The target is a bacterial glycosidase, an enzyme that cleaves glycosidic bonds. The site is a surface built largely of loops, where aromatic side chains and prolines lie among charged residues.

The target sequence is MKLHRYKGNPILSPHPDHPWEDLAVFNPAAWYDEMSREVLLLYRAAESGPEYKCYFGLAKSKDGYHFERVSDQPVLSPSIEGFDGATIQDPRMIKMGDWFYVTYAGRHYPFGQFWIPEVRKKYVTPAECPECFPRYLRINATLTGLLLTRDFKTWIRAGWLTDPLLDDRDVILFPEKVNGKYVMMHRPLEWVGPEYGVEHASAWISFADDLMGFRQSKLLITNKYPWETAKLGVNIPPIKTGHGWLTIYHAVGPDKHYRLGAVLLDLDDPSIVRHRTPDWLMQPETDYEIEGYYRGVCFPCGAVVIDGTLFVYYGGGDKYCAVATCDLEDLVQHLLRCPA

The starting design, a helical minibinder of 93 residues, is GIRRLFRRYIREDRRMLRYLLKFEAKKNPIARKIVKIMLRNVSKFNTARFVRRVYRRVRRLYRKNRGKLSPLMRRAVRYFLGFARYVILRLRR

The binder's first helix lies against target residues Pro130 to Pro134 and Asp163 to Leu165. Its fourth helix runs from the target's Val124 and His108 past Trp160 to Met212. All structures and binding effects described here come from computation, not measurement. Each mutant is made by editing the incumbent, the best binder so far.

The verdict on Tyr19 to Val is sharply reduced predicted binding. In the first helix, the tyrosine rests against the target's Pro130, Cys132 and Phe133, whereas the mutant cannot be placed on the target with confidence. A short, branched valine probably cannot cover this nonpolar patch as the ring does. Tyr19 stays.

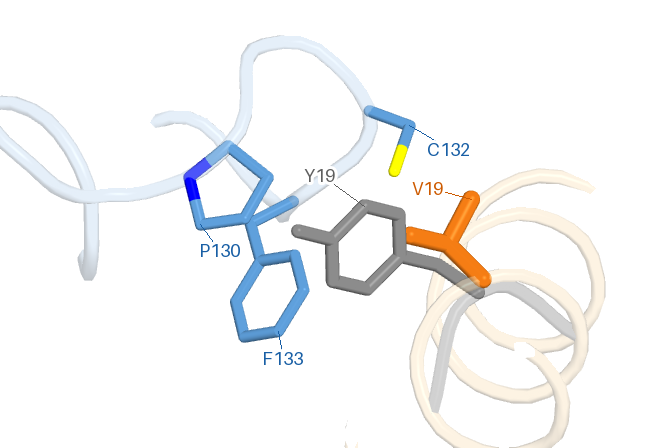
Tyr19 to Val is overlaid on the earlier pose, with the old side chain gray, the new one orange, and target residues Pro130, Cys132 and Phe133 blue. Here and below, any dashes link polar atoms that lie close in one sampled model; only those that persist from model to model count as bonds in the text.

In terms of predicted binding, Gly82 to Ser is neither a gain nor a loss relative to the incumbent. This fourth-helix glycine only grazes the target's Trp160, and serine makes fuller contact. Elsewhere, binder Arg78 gains a hydrogen bond to the target backbone while binder Arg85 loses one, so the changes may cancel. The starting design remains the incumbent.

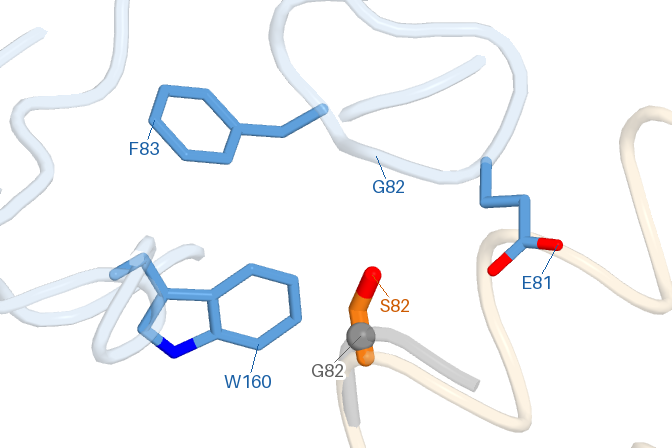
Gly82 to Ser in the binder is shown with the target's Glu81, Gly82, Phe83 and Trp160.

The binding call for Ile2 to Glu together with Arg63 to Tyr is a large predicted loss. Ile2, in the first helix, merely brushes the target's Arg215, and Arg63, in the third, has no steady partner at this stage. The mutant has no reliable bound arrangement. Such sparse contacts neither explain the loss nor single out an edit, and both are dropped.

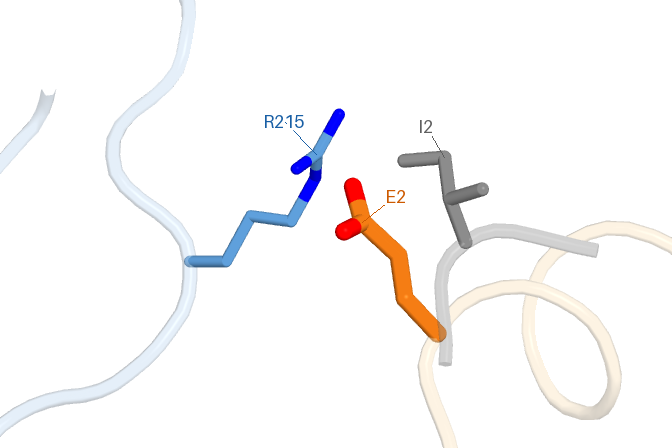
Ile2 to Glu is overlaid on the earlier pose beside target Arg215.

The verdict on Leu5 to Lys is improved predicted binding. The first-helix leucine makes only glancing contact with the target's Asp163 and Leu165, while the lysine lies against target Arg215. That brings two positive charges together, so the contacts do not readily explain the gain. The mutant becomes the incumbent.

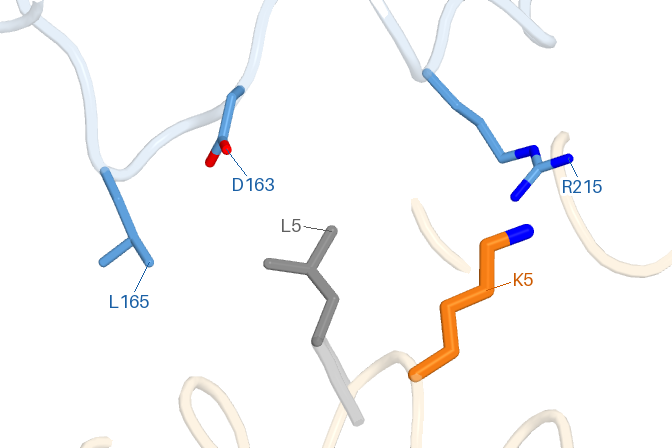
Leu5 to Lys is shown with target Asp163, Leu165 and Arg215.

In terms of modelled binding, Met16 to Val with Arg93 to His is a long step backward. Met16, in the first helix, lies on the target's Phe133 and Pro134, and the binder's terminal Arg93 forms a salt bridge with target Asp210. No convincing complex emerges for the mutant. Valine has less reach and histidine is mostly uncharged, so either edit could be responsible. Neither is kept.

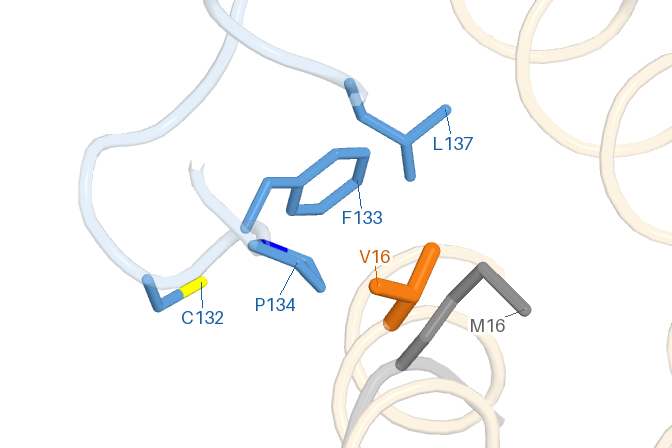
Met16 to Val is shown with target Cys132, Phe133, Pro134 and Leu137.

The binding call for Tyr86 to Phe is no predicted change. This fourth-helix ring gives up contact with the target's Asp163 but holds on to Trp160 and Pro164, and binder Arg90 gains a hydrogen bond to the Trp160 backbone. The ring seems to matter more than its hydroxyl. The incumbent keeps tyrosine.

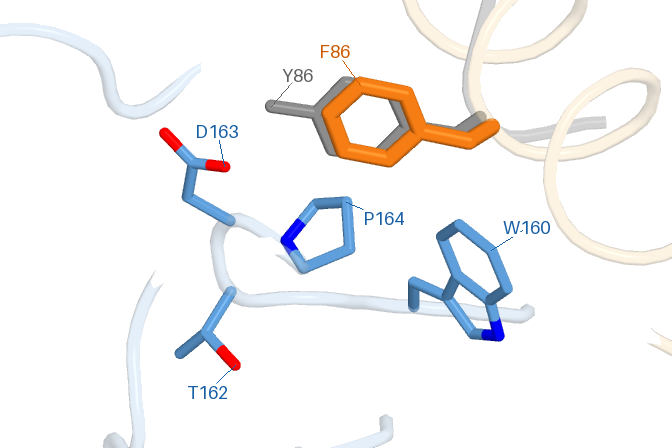
Tyr86 to Phe is shown with target Trp160, Thr162, Asp163 and Pro164.

The verdict on Ala76 to Ile is greatly reduced predicted binding. The alanine, in the fourth helix, just reaches the target's Phe133, and with isoleucine the binder's placement becomes uncertain. The larger, branched side chain may crowd the target or the binder's own helices, since a light contact need not mean spare room. Ala76 stays.

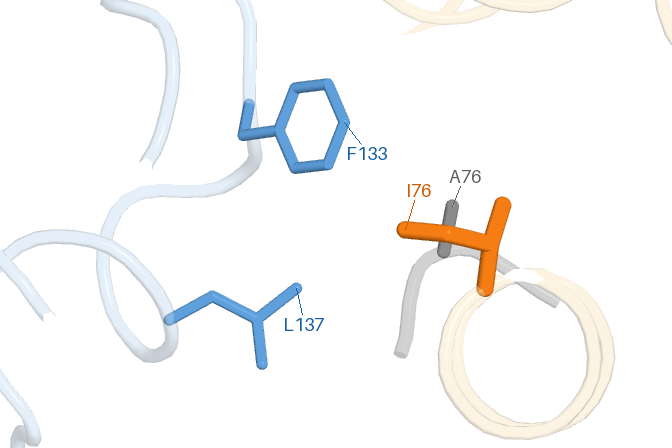
Ala76 to Ile is shown with target Phe133 and Leu137.

In terms of predicted binding, Arg75 to Ser is a large improvement over the incumbent. The fourth-helix arginine leans on the target's His108 and hydrogen-bonds to its backbone. Serine also touches and hydrogen-bonds to His108, with much less bulk. Binder Pro71 now meets target Lys122 and Tyr123, and binder Arg59 meets target Glu81, suggesting that the smaller residue lets the binder settle closer. Ser75 is carried forward.

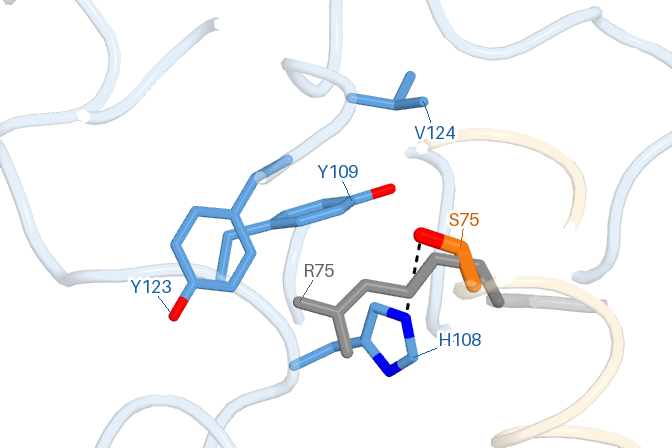
Arg75 to Ser is shown with target His108, Tyr109, Tyr123 and Val124.

The binding call for Tyr9 to Leu with Gly82 to Ser is a predicted gain. In the first helix, leucine keeps the tyrosine's nonpolar contacts with target Pro164 and Leu165 but gives up its hydrogen bond to Asp163, which now forms a salt bridge with binder Lys5. Ser82 rests on the target's Trp160 and hydrogen-bonds to the backbone of target Phe83, while binder Ser75 adds a hydrogen bond to target Tyr109. Ser82 alone makes no difference in the starting design, so the benefit may come from Leu9 or from the new combination. Both edits enter the incumbent.

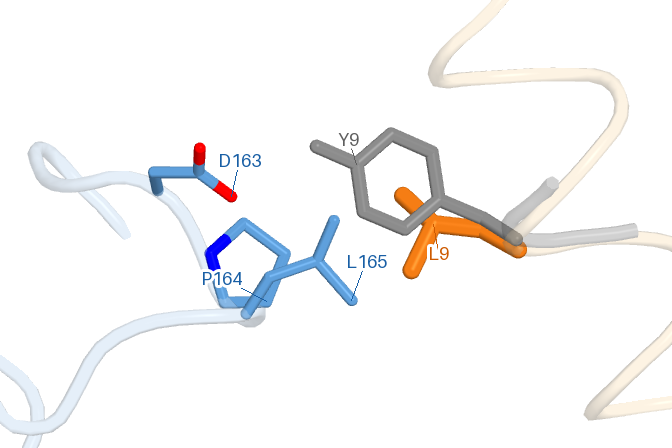
Tyr9 to Leu is shown with target Asp163, Pro164 and Leu165.

The verdict on Leu72 to Phe is essentially unchanged predicted binding. Either side chain, early in the fourth helix, sits against the target's Val124, Pro130 and Phe133. Binder Met16 picks up target Leu137 as binder Leu20 loses target Phe133, apparently an even exchange. Leucine is retained.

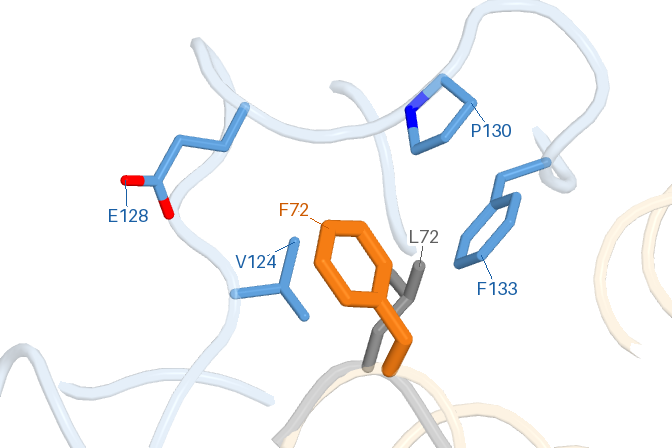
Leu72 to Phe is shown with target Val124, Glu128, Pro130 and Phe133.

In terms of computed binding, Phe83 to Trp with Tyr86 to Pro falls far behind the incumbent. Both fourth-helix positions still touch the target's Trp160, but position 86 trades target Pro164 for Gly159. In the binder's first helix, Lys5 loses its salt bridge and Leu9 loses target Leu165. Proline lacks a backbone amide hydrogen and may distort the helix, although the bulkier tryptophan could also contribute. Both edits are discarded.

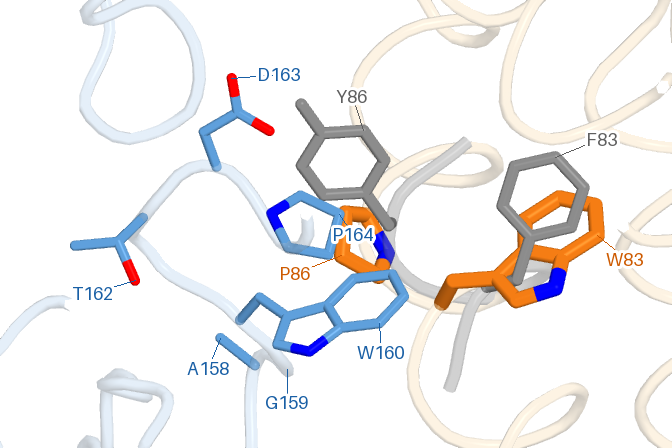
Tyr86 to Pro and Phe83 to Trp are shown with target residues including Gly159, Trp160, Asp163 and Pro164.

The binding call for Tyr86 to Arg is a heavy predicted loss. Arginine still touches the target's Trp160 and reaches Met212, bonding to its backbone, but leaves Pro164. Binder Arg90 loses hydrogen bonds to the backbone of target Trp160 and Leu161, and binder Arg85 comes away from target Ala158. Since phenylalanine is tolerated here, an aromatic ring spanning Trp160 and Pro164 seems to be the useful feature. Tyr86 stays.

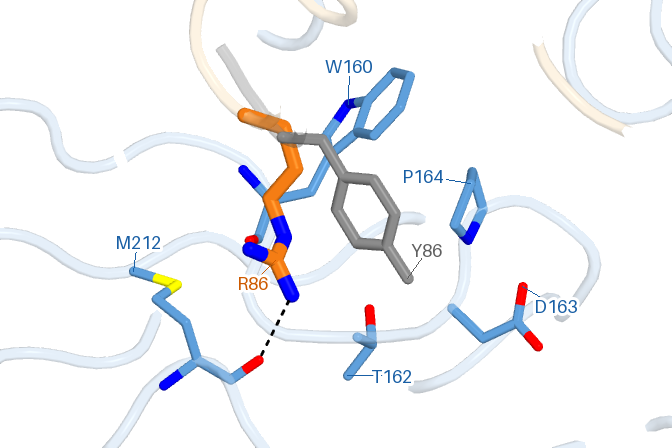
Tyr86 to Arg is shown with target Trp160, Thr162, Asp163, Pro164 and Met212.

The verdict on Arg85 to Gln is that predicted binding stays about the same. Glutamine preserves the hydrogen bond from this fourth-helix position to the backbone of target Arg157, though contact with target Ala158 lapses. A neutral donor appears to serve as well as a charged one. The incumbent stands.

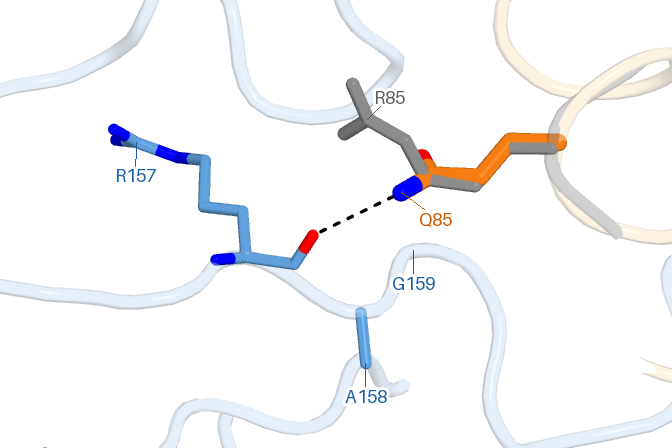
Arg85 to Gln is shown with target Arg157, Ala158 and Gly159.

In terms of expected binding, Leu72 to Met is level with the incumbent. Methionine meets the same target residues, Val124, Pro130 and Phe133, suggesting that this patch accepts nonpolar side chains of several shapes. The edit is not adopted.

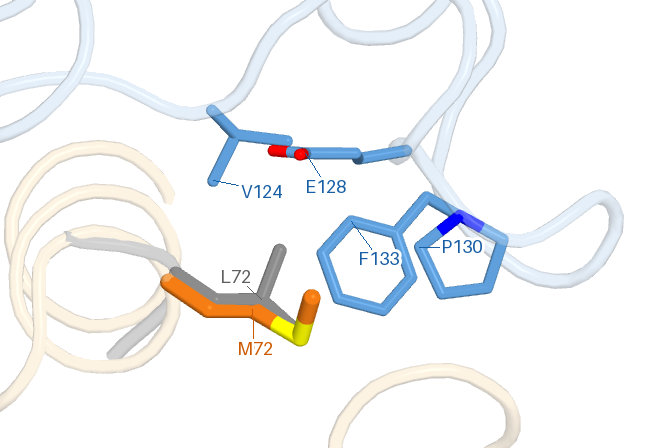
Leu72 to Met is shown with target Val124, Glu128, Pro130 and Phe133.

The best design overall carries Leu5 to Lys, Tyr9 to Leu, Arg75 to Ser and Gly82 to Ser. Its interface is modelled with confidence, and its predicted binding is far better than that of the starting design.

Its sequence is GIRRKFRRLIREDRRMLRYLLKFEAKKNPIARKIVKIMLRNVSKFNTARFVRRVYRRVRRLYRKNRGKLSPLMRSAVRYFLSFARYVILRLRR

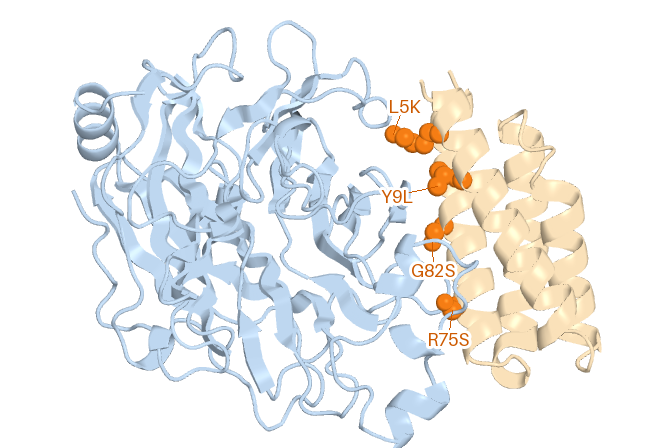
The final complex has the target in pale blue and the binder in pale orange, with side chains that differ from the start as orange spheres.

The predictions favor a binder that covers two nonpolar patches. Around the target's Phe133, they favor the binder's aromatic Tyr19, accompanied by Met16 and Leu20, and a leucine, phenylalanine or methionine at position 72. Around the target's Trp160 and Pro164, they favor tyrosine or phenylalanine at binder position 86, alongside Tyr79, Phe83 and Leu9. Between the patches small binder residues fare well: serine at 75, alanine at 76 and, in company with Leu9, serine at 82. Polar contacts complete the modelled interface, with binder Lys5 paired to target Asp163, binder Arg59 and Arg63 to target Glu81, and binder Arg93 to target Asp210, while donors at binder positions 85 and 90 engage the target backbone.

The predictions argue against valine at binder position 19, a long arginine at 75, added bulk at 76 and loss of the aromatic ring at 86. They also disfavor Glu2 with Tyr63, Val16 with His93, and Trp83 with Pro86, although these binder edits are judged only as pairs.